# Side-chain swaps in a minibinder against a chorismate mutase domain-containing protein

The target is a chorismate mutase domain-containing protein from unclassified bacteria.

Target sequence, possibly a single domain: MSKKELSNLRNQINKLDEKLFSMIFKRMNIAKKIGEIKVQHNMEITNSDRENELIKHILGLPDNNLDQGEIESIYKLFFSISKKRQDYNK

Starting binder sequence: MSKEEKASSELFKALLAFLLAIDAAFDKAKEEGLSEEELMRAYREAYRDYKREKDRILDKYFS

A model of the two together, with the target as the first chain:
């Protein structure tokens, strides 16, 4: 692999990461708004059945090269961060 | 495992470590009463460390 090809891959990964984190921040802001609505209506903040359904859906996506443990790790962190952000804003 | 597979695995673990750092920063914020500025500083430090780790992994396998 040439130095130019490696540099291009680094740029592509960085750009993909920028998009990924932009979407994560947007999701966290939506989770903040949902937490405010749930408190207003005395709704539960956590829904583990919904979380498991989402993990199962991701496992079935085409071109998925992650195993269940890897997908669970990412989404459990997502859900944990989202819940803590909801709690932090109370 | 090929170089590409090893690099992909390490890049995934680096992403997990970054998310764990964000998760821990919220725990610390609750326990110690961190301001939003202090929480944002912790986030920026974790992001900087993650970017360094990505560069290190790519250098390890592809330079």
């Amino acid at each position: 692999m040439s130095k130019k090809e490696l540099s291009n891959l680094r740029n592509q990964i960085n750009k993909l990461d920028e998009k990924l984190f932009s979407m994560i921040f947007k999701r966290m802001n939506i989770a903040k708004k949902i937490g405010e609505i749930k408190v207003q209506h005395n709704m539960e903040i956590t829904n583990s059945d919904r979380e498991n359904e989402l993990i199962k859906h991701i496992l079935g996506l085409p071109d998925n090269n992650l195993d269940q443990g890897e997908i669970e790790s990412i989404y459990k962190l997502f859900f944990s961060i989202s819940k803590k952000r909801q709690d932090y804003n109370k | 495992m090929s170089k590409e597979e090893k690099a992909s695995s390490e890049l995934f673990k680096a992403l997990l470590a970054f998310l764990l750092a964000i998760d821990a920063a919220f725990d610390k914020a609750k326990e110690e009463g961190l301001s939003e500025e202090e929480l944002m500083r912790a986030y920026r430090e974790a992001y900087r460390d993650y970017k360094r780790e990505k560069d290190r992994i790519l250098d390890k396998y592809f330079s």

All structures and binding outcomes here are predictions, with no measurements behind them.

## Helix 1 and its neighbours

Step 1 makes the binder swaps L15->A, L16->F, L19->I and Y43->F. The leucines lie against target F21, S73, I74, L77 and I81, and the tyrosine against target F25. With these swaps, binding is expected to decrease relative to the starting design, which remains the running best. The variant cannot be placed reliably; reshaping neighbouring leucines together may spoil their hydrophobic fit.

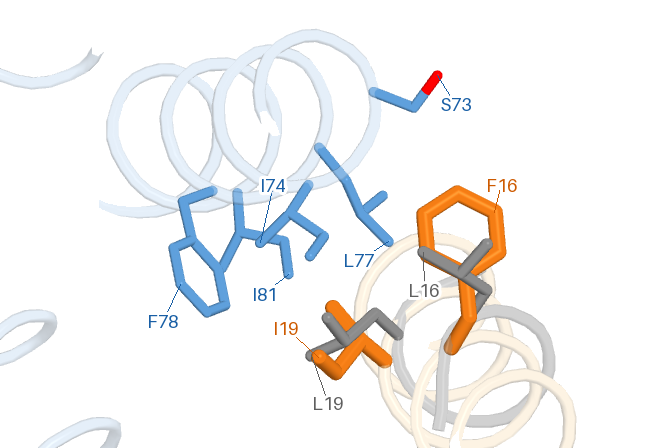
L19->I and L16->F beside target S73, I74, L77, F78 and I81, with old side chains gray, new ones orange and target residues blue. The close-ups each come from a single predicted structure, whose polar contacts are dashed; some don't hold up in repeat predictions, and the text doesn't count them.

Step 2 pairs F26->V with E36->T. Binder F26 sits among target M28, I81, K84, R85 and Y88, while E36, on binder helix 2, grazes that tyrosine. The result is a looser predicted binder than the running best and is dropped. Its placement is uncertain, but valine probably cannot fill the ring's space.

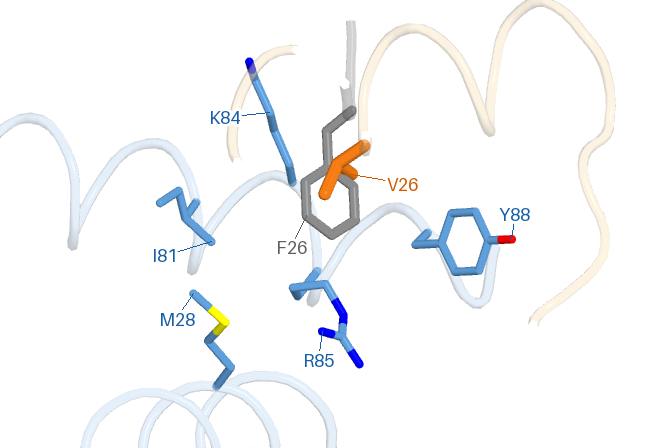
F26->V among target M28, I81, K84, R85 and Y88.

Step 3 replaces the same ring through F26->Q and adds D55->W, where the aspartate only brushes target R10. The pair seems to hurt predicted binding and is set aside. No dependable contacts emerge, though a polar amide may suit the greasy surfaces around position 26 poorly.

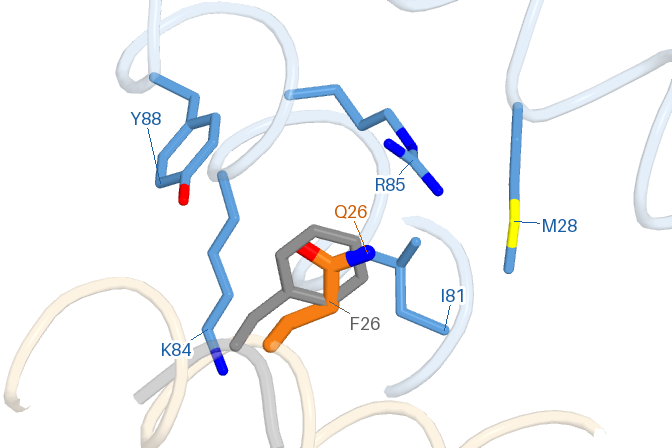
F26->Q among target M28, I81, K84, R85 and Y88.

Step 4 combines S8->E, F12->L, I22->V and D23->A. Binder S8 has no steady partner, F12 meets target L66, E70 and I74, and I22 meets target I81. Binder D23 hydrogen-bonds to target S80 and forms a salt bridge with target K84. The computed verdict is a loss, so nothing is kept. The binding mode is unresolved, and removing the aspartate's polar links is one possible cause.

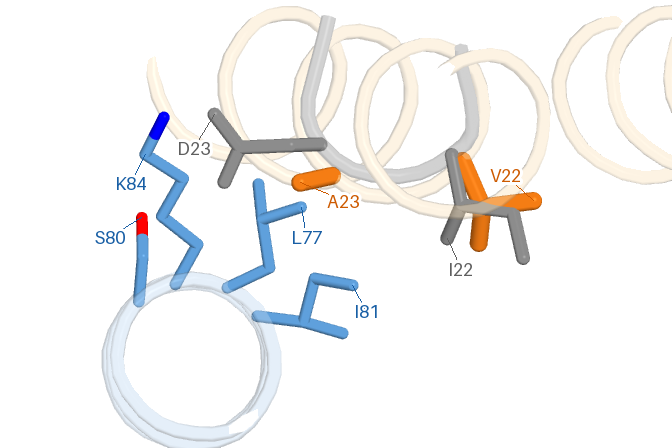
D23->A and I22->V, overlaid on the earlier design's pose, near target S80, I81 and K84.

Step 5 introduces L11->A, L15->F, F26->M and L34->I. Binder L11 skims target I13, L15 touches target F21 and I74, and F26 occupies the site beside target M28. In the binder's loop, L34 makes a backbone hydrogen bond with target Y88. Given these swaps, diminished binding is expected, and the running best stands. Without a trustworthy structure, no single swap can be blamed.

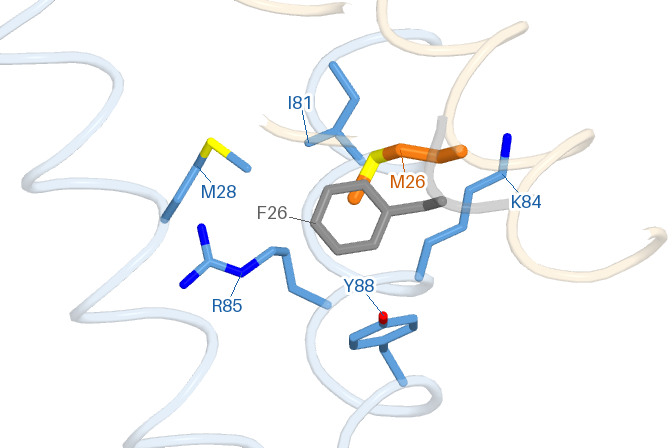
F26->M among target M28, I81, K84, R85 and Y88.

## The ends of the interface and helix 2

Step 6 tries A29->W, L39->Y, Y47->H and D59->E. Binder A29 and L39 rest on target Y88, Y47 rests on target F21, and D59 pairs with target R10. Binding is expected to fall below that of the running best, and the set is discarded. No clear arrangement emerges, though two bulky rings might crowd target Y88.

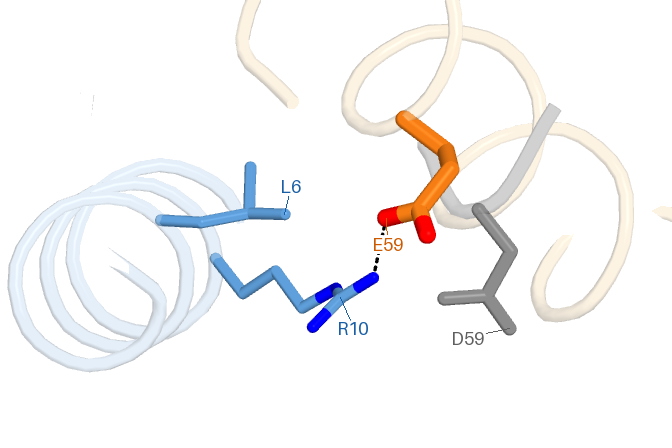
D59->E near target L6 and R10.

Step 7 makes L19->I, D23->A, F26->L and F62->L. The first three binder residues gather around target I81, with D23 also bonding to target S80 and K84; F62 reaches target L6. This variant is a looser binder in the prediction and is not retained. Its position is ill-defined, but losing polar links and aromatic surface together is a plausible explanation.

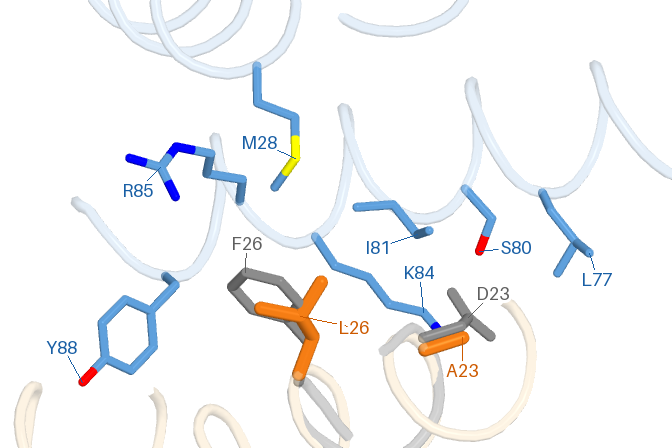
F26->L and D23->A, overlaid on the earlier design's pose, near target M28, S80, I81, K84 and Y88.

Step 8 makes M40->Q and Y47->F on helix 2. Binder M40 has no lasting contact, and Y47 leans on target F21. The pair seems to help predicted binding greatly and becomes the running best. Binder F47 now meets target D17, E18 and F21, while Q40 stays free. Elsewhere, binder A29 gains a backbone hydrogen bond with target Y88, E36 a salt bridge with target R85, and Y43 contact with target M28, although some packing lapses. Removing the hydroxyl may let the helix settle better, but neither swap is tested alone.

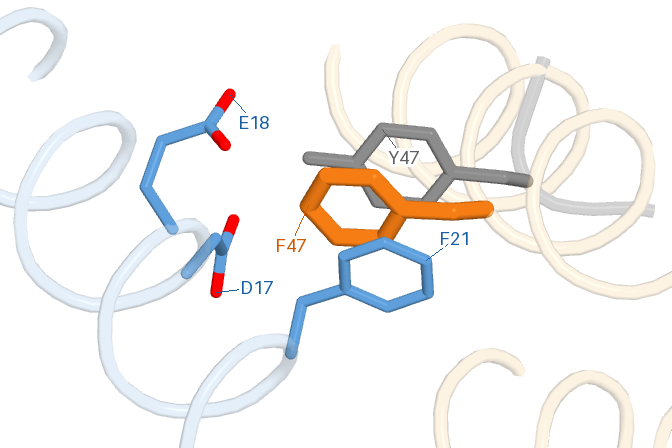
Y47->F beside target D17, E18 and F21.

## Around target M28 and Y88

Step 9 pairs E36->K with Y43->H. Binder E36 forms salt bridges with target K32 and R85, and Y43 covers target F21, F25 and M28. The prediction is a loss, and both are dropped. Binder K36 makes a backbone hydrogen bond with target Y88 but no salt bridge, and H43 has no stable partner. Charge reversal beside basic residues and an uncovered hydrophobic patch could both contribute.

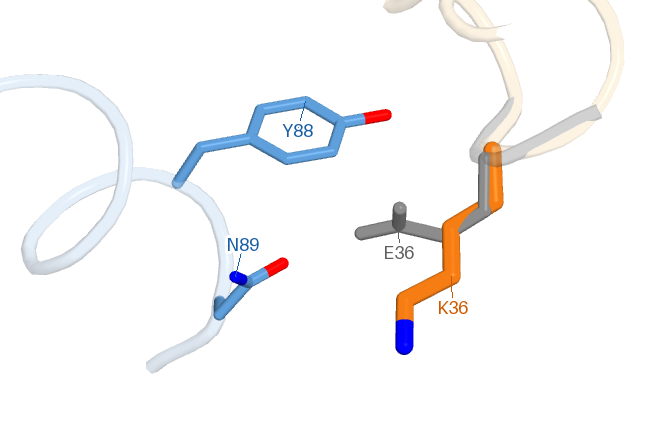
E36->K near target Y88 and N89, with the old binder overlaid on the new pose.

Step 10 makes I22->T and L34->Y. Binder I22 contacts target I81, and L34 has its backbone bond with target Y88. Given this pair, greatly diminished binding is expected, leaving the running best unchanged. The complex cannot be modelled with confidence; threonine may be too polar for its site, or tyrosine may disturb the loop.

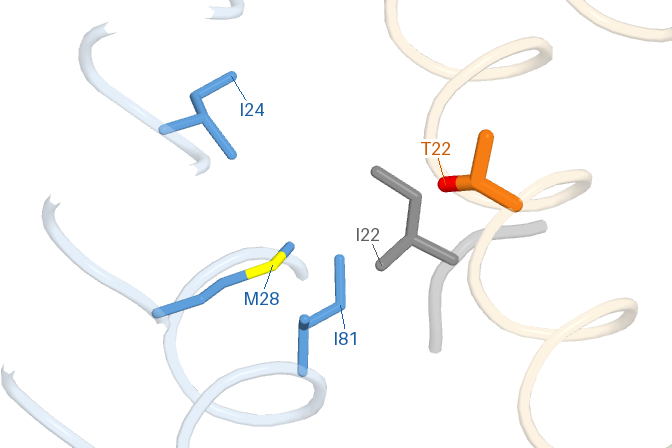
I22->T near target I24, M28 and I81.

Step 11 tries L39->Q and Y43->L. Binder L39 lies against target Y88, and Y43 against target F21, F25 and M28. With both in place, binding is expected to decrease sharply, and neither is kept. Binder L43 retains target F25 and M28, but Q39 only grazes target R85 and Y88, and binder F26 and A29 lose that tyrosine too. Loosened packing around target Y88 is a likely cause.

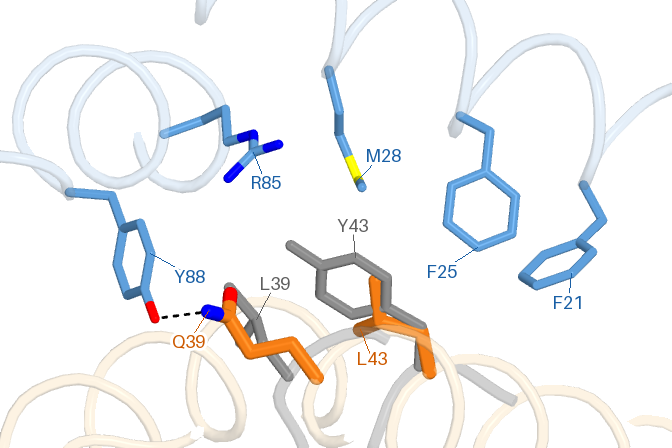
Y43->L and L39->Q beside target F21, F25, M28, R85 and Y88.

Step 12 combines D23->N, A29->Q, R44->H and L58->R. Binder D23 bonds to target S80 and K84, and R44 skims target F21. Binder A29 and L58 make packing and backbone contacts with target Y88 and R10, respectively. The resulting binder is predicted to be far looser and is rejected. Its contacts are uncertain, but asparagine cannot form the salt bridge, and arginine might repel target R10.

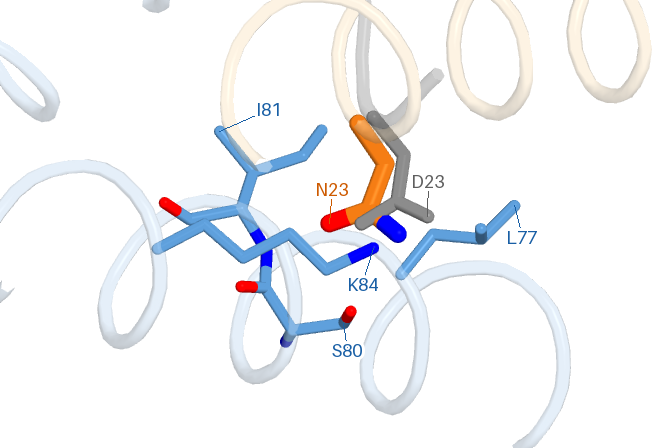
D23->N, overlaid on the earlier design's pose, near target L77, S80, I81 and K84.

## The polar margins

Step 13 makes L20->K and K54->R. Binder L20 touches target L77, while K54 packs against target I13, hydrogen-bonds to target N14 and pairs with target D17. The swaps appear to help modelled binding and enter the running best. Binder K20 still touches target L77, presumably through its aliphatic stem. Binder R54 keeps both polar links and shifts its packing to target N14, and F62 gains a backbone bond with target R10. The broad guanidinium group may suit this polar site, though the credit cannot be divided.

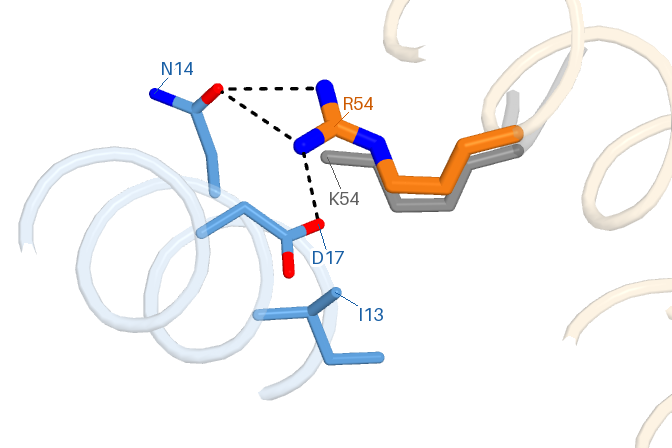
K54->R beside target I13, N14 and D17.

Step 14 introduces I22->V, F26->V, D27->L and F62->W. Binder I22 meets target I81, F26 spans target M28, K84, R85 and Y88, D27 pairs with target K84, and F62 bonds to target R10. The computed verdict is a loss, and the set is dropped. Binder V22 adds target M28 and W62 adds target L6, but V26 loses target M28 and Y88, and L27 merely packs against target K84. The missing ring and salt bridge probably outweigh the gains.

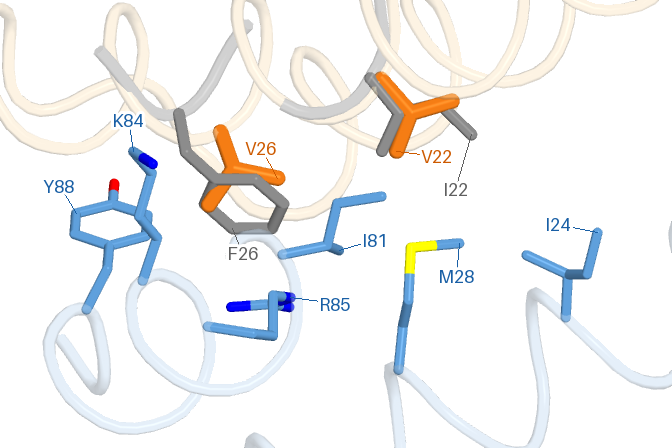
F26->V and I22->V among target I24, M28, I81, K84, R85 and Y88.

## Around target F21 and I74

Step 15 pairs S35->N with R44->K. Binder S35, in the loop, has no regular partner, and R44 just reaches target F21. Given these swaps, binding is expected to be essentially unaltered, so the running best stays. Binder N35 remains free and K44 remains marginal, which suggests that conservative swaps at the periphery matter little.

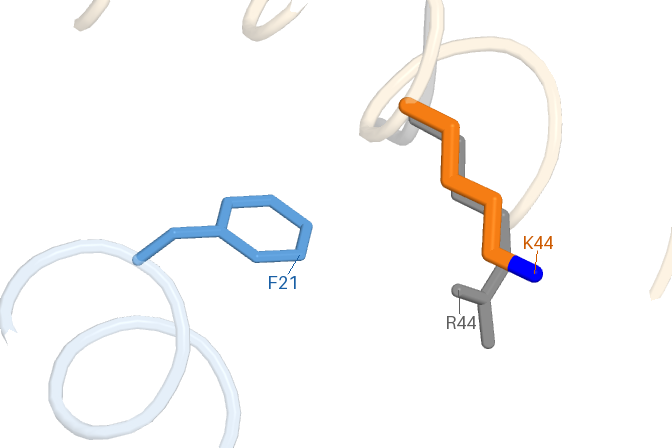
R44->K near target F21.

Step 16 makes F12->L, L15->F, Y43->I and R44->Y. Binder F12 touches target L66, E70 and I74, and Y43 covers target F21, F25 and M28. Binder L15 only brushes target L20 and I74, as R44 does target F21. Binding is expected to increase, and all four join the running best. Binder F15 now packs against target L20 and I24, and Y44 against target F21, while L12 gives up target L66 and I43 gives up target F25. Aromatic bulk seems to move to underfilled sites. Since F12->L and L15->F also appear in discarded variants, their value may depend on context.

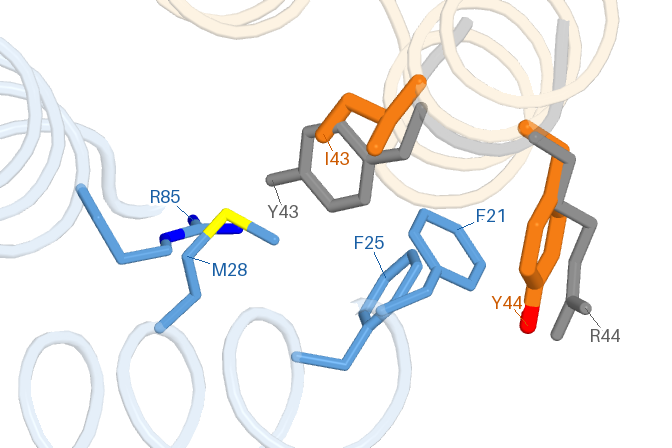
Y43->I and R44->Y beside target F21, F25, M28 and R85.

Step 17 tries L16->F and R54->Q. Binder L16 rests on target S73 and I74, and R54 bonds to target N14 and D17. This is a looser predicted binder than the running best and is not adopted. Binder F16 keeps the same partners, but nearby L12, F15 and L19 each lose some packing. Binder Q54 offers only a hydrogen bond to target D17. The lost charge, a nudge to helix 1, or both may be responsible.

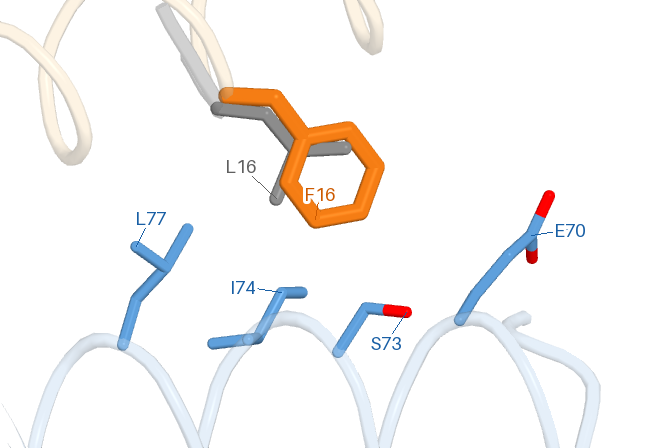
L16->F near target E70, S73, I74 and L77.

## The whole interface

The overall best carries the swaps from steps 8, 13 and 16. It has a confidently modelled interface and is predicted to bind far better than the start.

Final binder sequence: MSKEEKASSELLKAFLAFLKAIDAAFDKAKEEGLSEEELQRAIYEAFRDYKRERDRILDKYFS

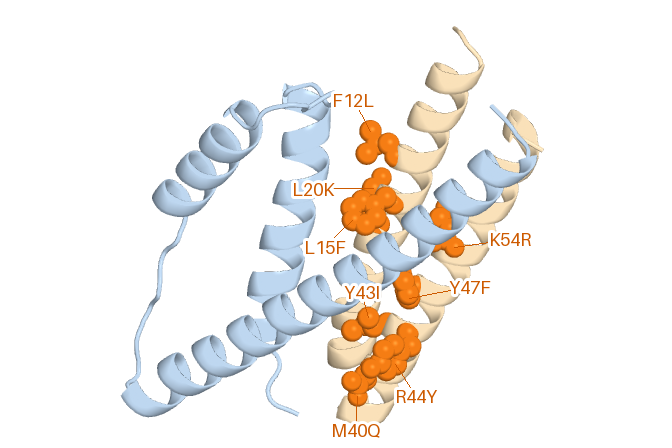
The final complex, with the target pale blue, the binder pale orange and side chains that differ from the start as orange spheres.

The predictions favor a hydrophobic face on binder helix 1, with L12, L16, L19 and I22 along target I74 to I81, F15 against target L20 and I24, and F26 between target M28 and Y88. On helix 2, they favor nonpolar or aromatic side chains at 43, 44 and 47 around target F21. Small A29, loop residue L34 and aliphatic L39 enclose target Y88.

Around this core, the predictions favor complementary charges: acidic binder residues at 23 and 27 for target K84, at 36 for target R85 and at 59 for target R10, with arginine at 54 for target N14 and D17. They disfavor variants that replace binder F26, neutralize positions 23 or 54, reverse the charge at 36, or make 22 or 39 polar. Because every step changes several residues, each of these preferences is an inference from combined swaps.